Scientist: The target is RQC P-site tRNA stabilizing factor: MRLDKYLKVSRLVKRRTVAKELCDAGQVWVNGHLAKAATEVEVGDRIELHTPRGPVTVEVTAVREHVPAVEADSLYRRL

The starting binder is a nanobody: QLQLVESGGGLVQPGGSLRLSCEASGFTVSNSIMGWYRQAPGKQRELVAYISINGFTFYADSVKGRFTISRDNAKNTVYLQMNSLRPEDTAIYYCAKIEPGAPPGSSGYWGKGTPVTVSS

Predicted starting complex, target first:
Amino acid sequence: MRLDKYLKVSRLVKRRTVAKELCDAGQVWVNGHLAKAATEVEVGDRIELHTPRGPVTVEVTAVREHVPAVEADSLYRRL
Amino acid sequence: QLQLVESGGGLVQPGGSLRLSCEASGFTVSNSIMGWYRQAPGKQRELVAYISINGFTFYADSVKGRFTISRDNAKNTVYLQMNSLRPEDTAIYYCAKIEPGAPPGSSGYWGKGTPVTVSS
Repeated sequence: MRLDKYLKVSRLVKRRTVAKELCDAGQVWVNGHLAKAATEVEVGDRIELHTPRGPVTVEVTAVREHVPAVEADSLYRRL
Repeated sequence: QLQLVESGGGLVQPGGSLRLSCEASGFTVSNSIMGWYRQAPGKQRELVAYISINGFTFYADSVKGRFTISRDNAKNTVYLQMNSLRPEDTAIYYCAKIEPGAPPGSSGYWGKGTPVTVSS
């Protein structure tokens, strides 16, 4: 799954366009590498996200395309 | 033509300080992800610090609290202030324009590097 889509589906970011803007600005890391919006996300990946609200680091525990908001936090484990 | 010219390297004693400069031409540093990498002899090039387009800064754990990245948009220049230098900081330091999604230690554009030697 694309990183920008994963960030939206997991509700780590509100909108896919915001996820892309963060990637383009150099504020998203995957497995220790500065990521782009199209970076492929897999189970076991570590994502570090830097936003105005502070840094968030997660481990991807599931990759699913259609997840209700109440289940979105099941897609990752906060580190 | 994109160019990055590093300067400010040299020989310094442990505990000393150096300020590295990187003057960019052909693009605007304020609209770019800029960083410093270093490469010690026989080792892979590693990220030391970077500054995002929005001014967010990152540091390798080995340099946190000792190094500071900054930029001067009017001079189109990026700086690395290096304090409390240690022998393990000995390396060639490279300024880079970083492209998201590039392989580790790789960027779109590199300077020629400025050597830093920390030795008593």

Where do they meet?

Colleague: Numbering runs sequentially along each chain, not by an antibody scheme. In the binder's CDR2 loop, Tyr50 hydrogen-bonds to the target's Trp29 and Gly26 backbone, Ile53 to the Ala25 backbone, and Asn54 to Gln27, while Phe56 and Phe58 rest against target His50. Ile33 in CDR1 lies on target Ala25, Gly26 and Leu34, and CDR3 runs along target His33, Leu34 and Lys36. All structures and outcomes here come from computation, not experiment.

Scientist: The first trial pairs S52N in CDR2 with G105R in CDR3. What happens?

Colleague: Predicted binding is much stronger, and both edits carry forward. Ser52 simply leans on target Gln27, whereas Asn52 hydrogen-bonds to it and to the Ala25 backbone. Binder Tyr50 also trades its hydrogen bond from target Trp29 to His50, and Ile33 loses some packing. Position 105 makes no lasting contact either way, so the longer amide is the likelier cause, though neither edit is tested alone.

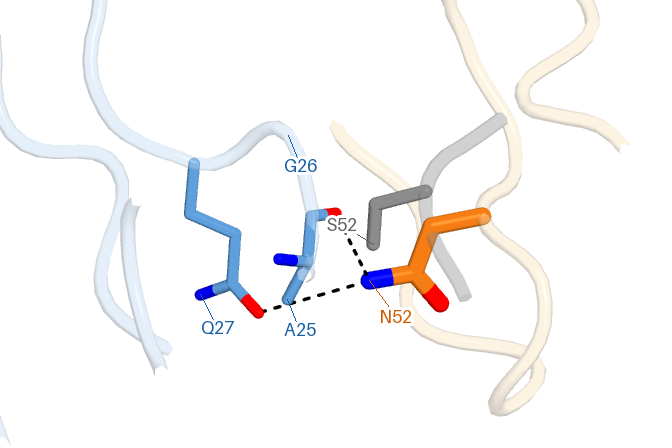
S52N beside target Ala25, Gly26 and Gln27, with the old side chain gray, the new one orange and target residues blue. In every panel, a dashed line is a polar contact in that particular model; the text follows the consensus of the predictions, so the two can differ.

Scientist: What about F56L, also in CDR2?

Colleague: It comes out far behind the best design so far in the prediction. Phe56 spans target Gln27, His50, Thr51 and Pro52, but leucine reaches only Gln27 and Pro52. A broad, flat ring seems to cover this patch better than a branched chain.

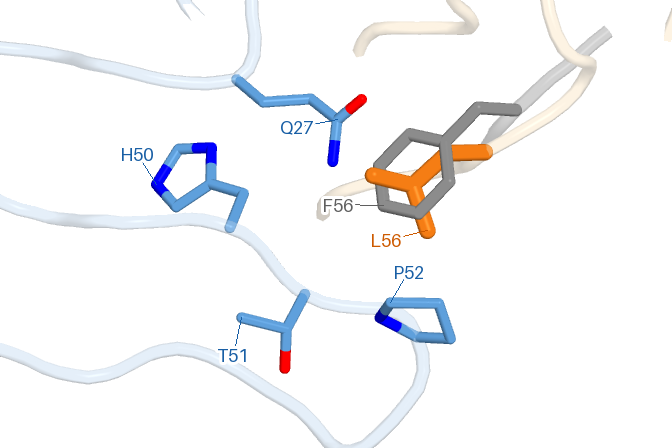
F56L with target Gln27, His50, Thr51 and Pro52.

Scientist: And P100W with A102T, in CDR3?

Colleague: The modelled interface deteriorates sharply. Pro100 sits against target Leu34 and Lys36, while Ala102 only grazes target His33. The variant cannot be placed reliably, so its contacts are unknown. Tryptophan may be too bulky for the proline's spot, but the edits cannot be separated.

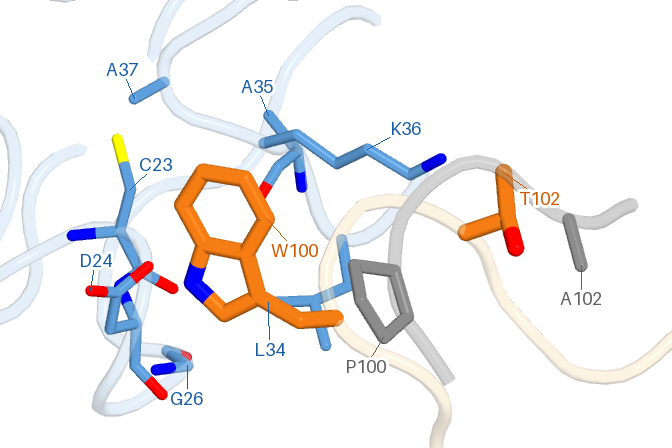
P100W and A102T laid onto the earlier pose, near target Leu34, Ala35 and Lys36.

Scientist: How does I98Y, early in CDR3, fare?

Colleague: Predicted binding is much weaker. Ile98 nestles against target Trp29 and Leu34, a hydrophobic surface suited to its nonpolar side chain. With tyrosine there is no trustworthy pose; its larger ring and polar tip probably fit poorly there.

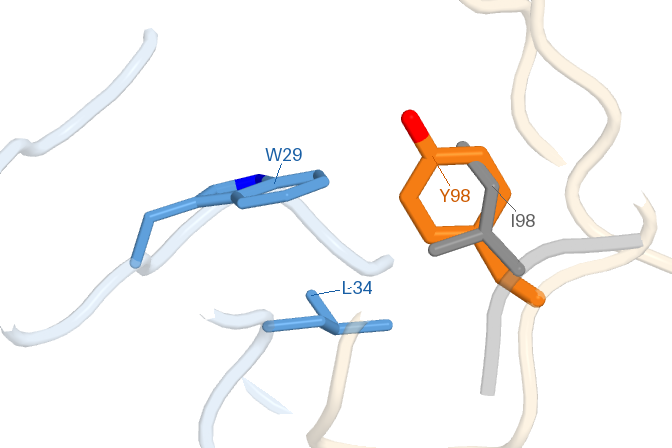
I98Y laid onto the earlier pose, with target Trp29 and Leu34.

Scientist: What does the same swap do in CDR1, as I33Y?

Colleague: This trial falls far behind in the prediction. Ile33 now only brushes target Asp24, Ala25, Gly26 and Leu34. Tyrosine hydrogen-bonds to the Asp24 backbone and presses against the others. Those added contacts do not explain the loss, a reminder that touching more of the target need not help.

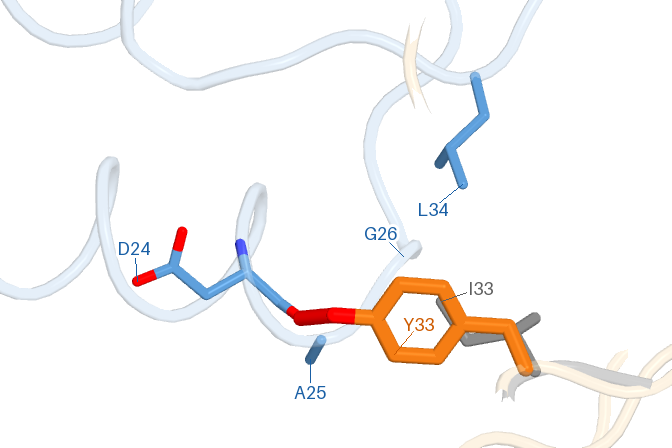
I33Y with target Asp24, Ala25, Gly26 and Leu34.

Scientist: What about E99L in CDR3?

Colleague: The modelled interface improves, and Leu99 joins the best design so far. Both side chains merely skim target Leu34, so the contacts offer no explanation. One possibility is that removing a negative charge helps beside a hydrophobic patch, at a site with several acidic residues.

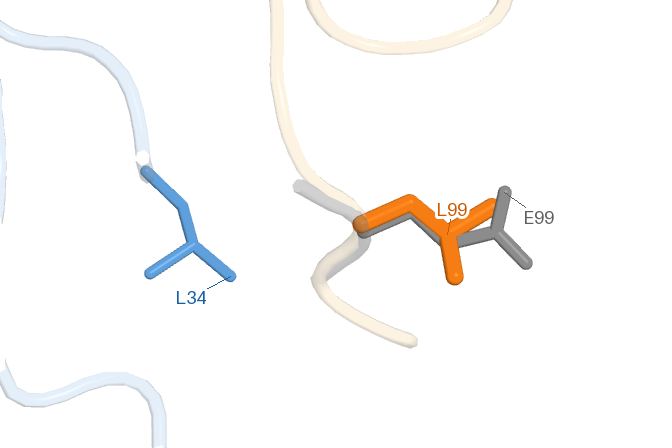
E99L with target Leu34.

Scientist: And A102D, further along that loop?

Colleague: Predicted binding is essentially unchanged, so alanine stays. Ala102 lightly touches target His33, and aspartate finds no consistent partner. This side chain appears to contribute little.

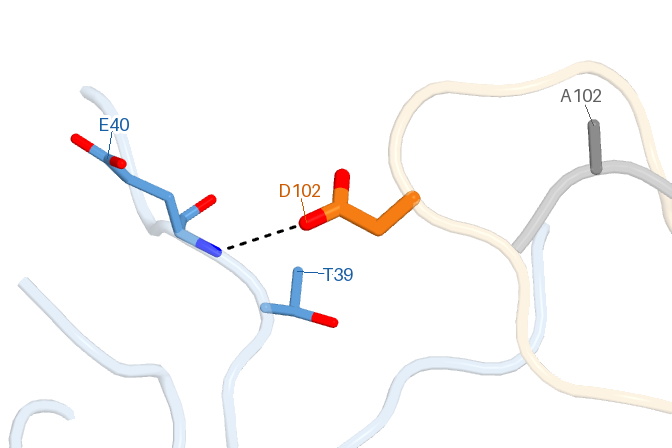
A102D with target Thr39 and Glu40, the old binder laid onto the new pose.

Scientist: The next trial combines Y50W and F56T in CDR2. How does it go?

Colleague: Predicted binding weakens greatly. Binder Tyr50 lies against target Gly26, Trp29 and His50, hydrogen-bonding to His50 and the Gly26 backbone, and Phe56 covers the adjoining patch. The variant's placement is uncertain. Tryptophan lacks tyrosine's hydroxyl and threonine lacks phenylalanine's ring, so either could be responsible.

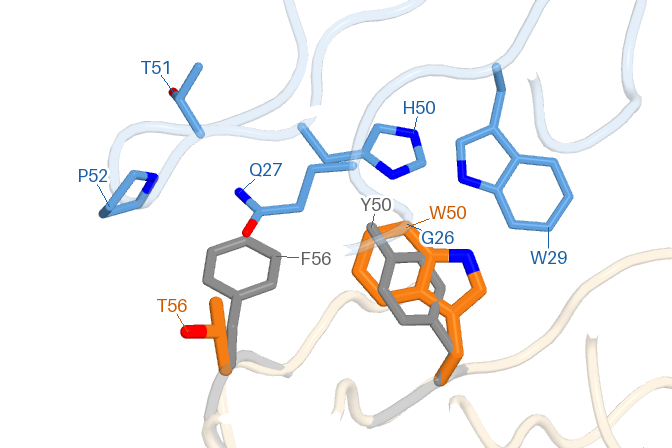
Y50W and F56T laid onto the earlier pose, near target Gly26, Gln27, Trp29 and His50.

Scientist: What about Y50A, N52Y and A102G together?

Colleague: They land far behind in the prediction, with no dependable pose. Ala50 has neither ring nor hydroxyl, and Tyr52 puts bulk where a small amide bonds to target Ala25 and Gln27. I suspect those edits more than the one at peripheral Ala102, but that is inference.

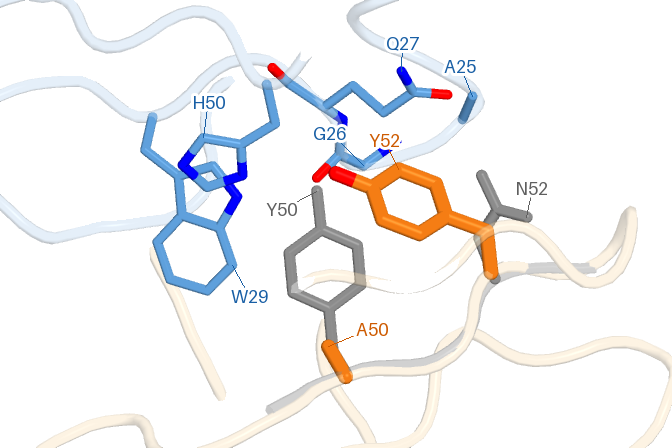
N52Y and Y50A laid onto the earlier pose, near target Ala25, Gln27, Trp29 and His50.

Scientist: And P103R, P104Y and G108N, all in CDR3?

Colleague: Predicted binding is stronger, and all three are kept. Pro103 hardly reaches target His33, whereas Arg103 forms salt bridges with target Glu42 and Asp45, lies along Glu42 and hydrogen-bonds to the Glu40 backbone. Tyr104 gains only a faint touch on target His33, and position 108 has no regular partner before or after. A long, positive side chain meeting an acidic patch is the plausible reason, although this trial does not isolate it.

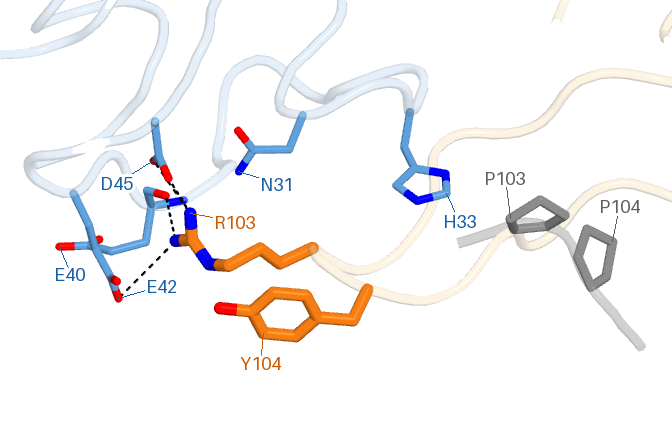
P103R and P104Y near target His33, Glu40, Glu42 and Asp45, the old binder laid onto the new pose.

Scientist: What comes of I33N, L99V and G101L?

Colleague: The modelled interface deteriorates badly. Binder positions 33 and 99 remain marginal contacts. Leu101 keeps glycine's backbone hydrogen bond with target Leu34 and adds packing against target His33, but the pose shifts and Arg103 loses its salt bridge to target Glu42. Replacing the flexible glycine may displace the loop, though the other edits could contribute.

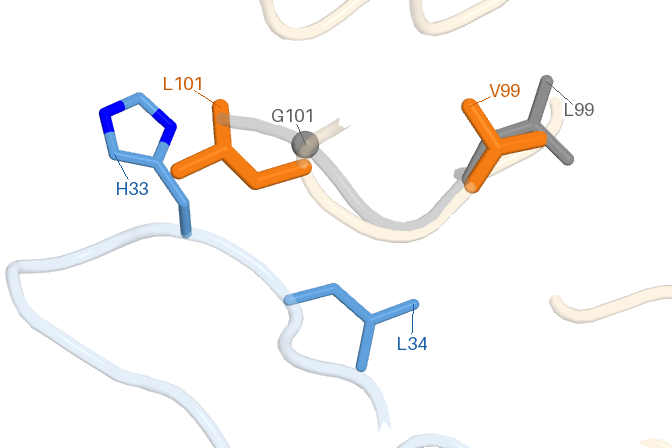
G101L and L99V with target His33 and Leu34.

Scientist: How about F58S in CDR2?

Colleague: That makes predicted binding far weaker. Phe58 rests on target His50 and Pro55, and serine holds on to neither. Binder Tyr104 picks up contact with target Asn31, which apparently cannot make up for losing the ring's packing.

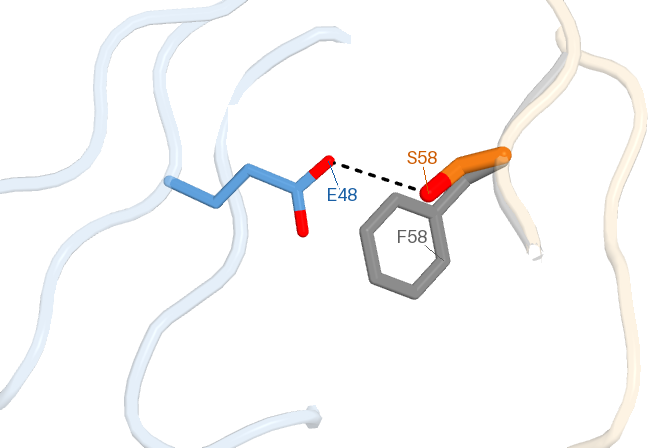
F58S with target Glu48, the old binder laid onto the new pose.

Scientist: And F58D with P100L and R103S?

Colleague: The prediction puts it far behind, and leaves its pose unresolved. The edits remove the ring on target His50 and Pro55, the proline against Leu34 and Lys36, and the positive charge at Glu42 and Asp45. Any of these losses could matter.

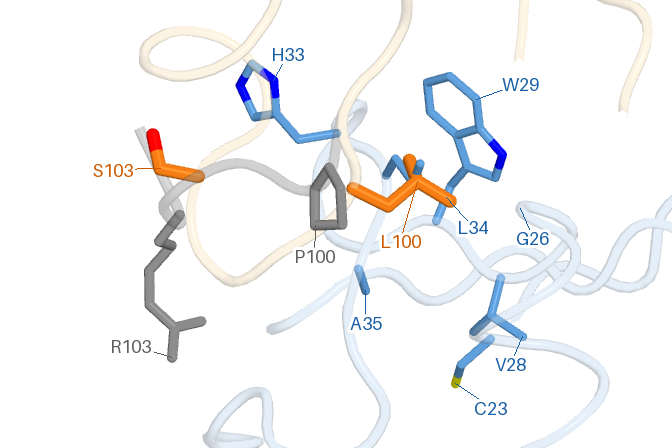
P100L and R103S laid onto the earlier pose, near target Trp29, His33 and Leu34.

Scientist: What about I33L, F56T and R103N?

Colleague: Predicted binding is much weaker. Leu33 settles against target Leu34, but Thr56 loses the whole patch that phenylalanine covers. Asn103, shorter and neutral, just grazes target Glu40 and forms no salt bridges. These losses probably outweigh the added packing.

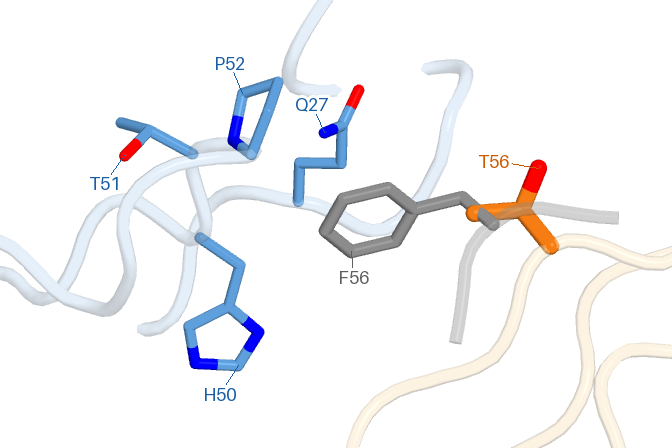
F56T with target Gln27, His50, Thr51 and Pro52.

Scientist: How does the trial with I33A, Y50A and I98V turn out?

Colleague: The modelled interface deteriorates greatly, and no clear pose emerges. Each edit shrinks a side chain. Since binder Tyr50 and Ile98 both lean on target Trp29, trimming them together may leave that large ring poorly covered.

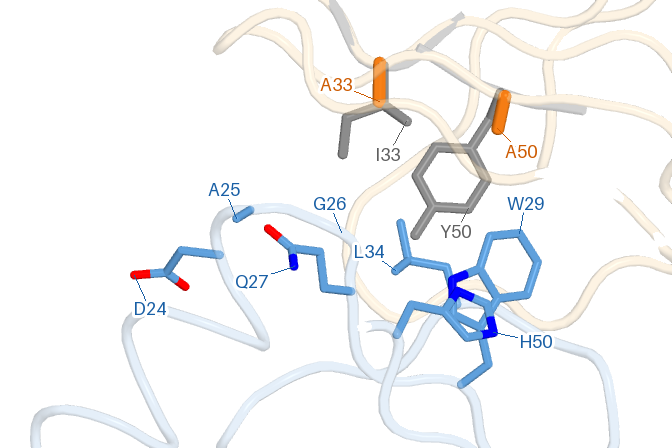
Y50A and I33A laid onto the earlier pose, near target Gly26, Trp29, Leu34 and His50.

Scientist: And F56M, G101Y and R103E?

Colleague: This variant trails far behind in the prediction and cannot be positioned with confidence. Methionine replaces the flat ring on target His50, tyrosine adds bulk where the binder's backbone meets target Leu34, and glutamate would likely repel target Glu42 and Asp45. Their separate shares are unknown.

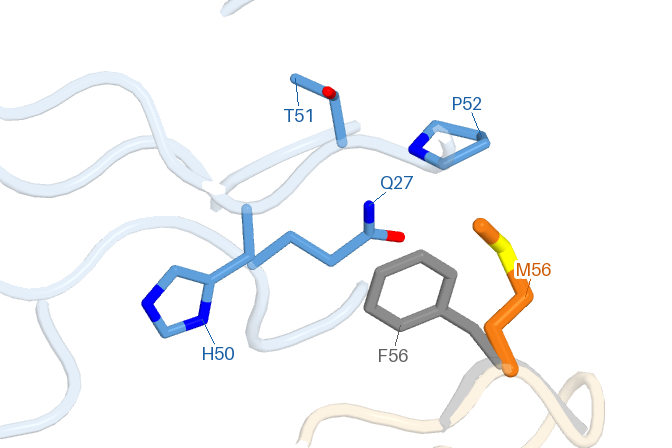
F56M laid onto the earlier pose, with target Gln27, His50, Thr51 and Pro52.

Scientist: What about F56N with A102H?

Colleague: Predicted binding is again much weaker, with no reliable pose to inspect. Histidine replaces an alanine that scarcely meets target His33, while small, polar asparagine replaces the ring across Gln27, His50, Thr51 and Pro52. Given F56L, losing the ring is the likelier cause.

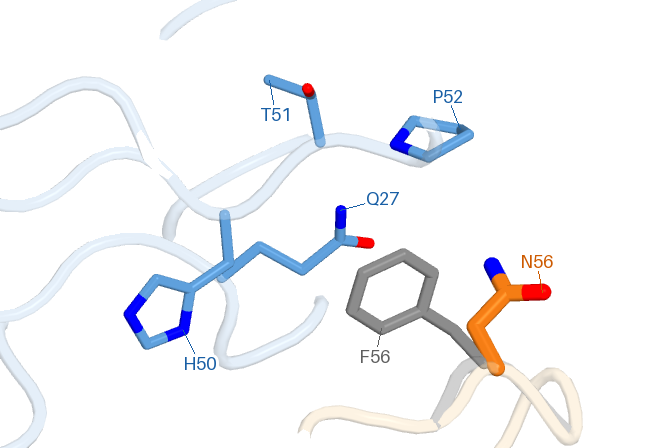
F56N laid onto the earlier pose, with target Gln27, His50, Thr51 and Pro52.

Scientist: And Y50F with N52L?

Colleague: The modelled interface deteriorates steeply. In the best design so far, Tyr50 hydrogen-bonds to target His50 and the Gly26 backbone, and Asn52 to the Ala25 backbone, though no longer to Gln27. The variant's pose is uncertain. Its side chains are similar in size but cannot make those bonds, suggesting that polar groups matter at one or both positions.

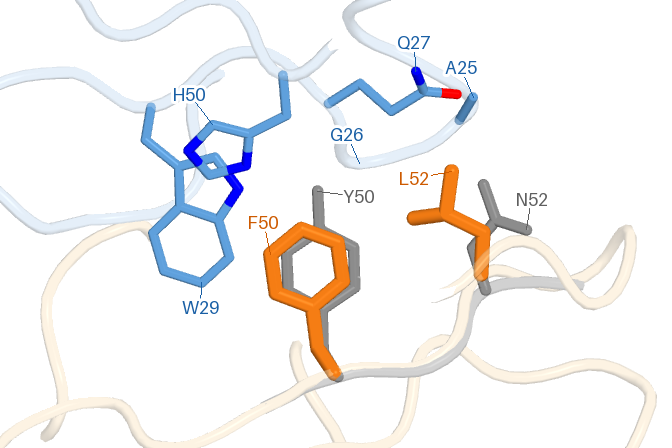
Y50F and N52L laid onto the earlier pose, near target Ala25, Gly26, Trp29 and His50.

Scientist: Which design is best overall?

Colleague: The one carrying S52N, E99L, P103R, P104Y, G105R and G108N. Its predicted binding is much stronger than the starting design's, and its interface is modelled with confidence. Its sequence is: QLQLVESGGGLVQPGGSLRLSCEASGFTVSNSIMGWYRQAPGKQRELVAYININGFTFYADSVKGRFTISRDNAKNTVYLQMNSLRPEDTAIYYCAKILPGARYRSSNYWGKGTPVTVSS

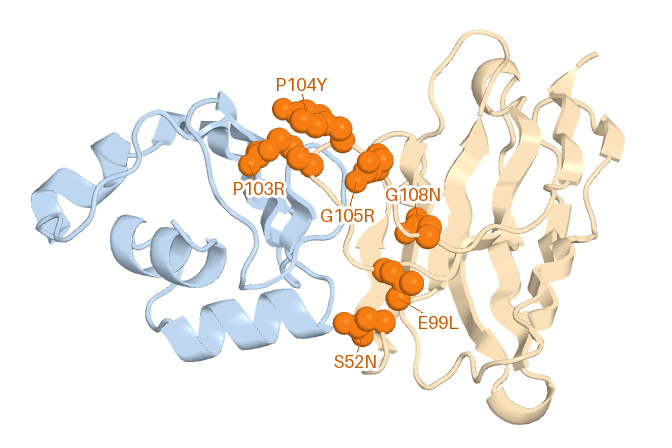
The final complex, with the target pale blue, the binder pale orange and side chains that differ from the start as orange spheres.

Scientist: So what does this target want from a binder?

Colleague: In CDR2, the predictions favor aromatic rings at Phe56 and Phe58 around target His50, each supported by a single-edit trial. They also favor hydrogen-bonding side chains, Tyr50 and Asn52, facing the target's Gly26 and Ala25 backbone, though that evidence comes from combined edits.

Around target Trp29, Leu34 and Lys36, they favor compact nonpolar residues, Ile98 and Pro100. Framework Leu47 also meets Trp29, and Gly101 pairs its backbone with that of Leu34. Leucine is preferred to glutamate at binder position 99, and a long, positive side chain at 103 appears to suit target Glu42 and Asp45.

The predictions argue against replacing the CDR2 rings with smaller side chains, stripping the polar groups from binder positions 50 and 52 together, or putting tyrosine at 33 or 98. With less certainty, they also discourage adding bulk at 100 or 101 and giving up the positive charge at 103.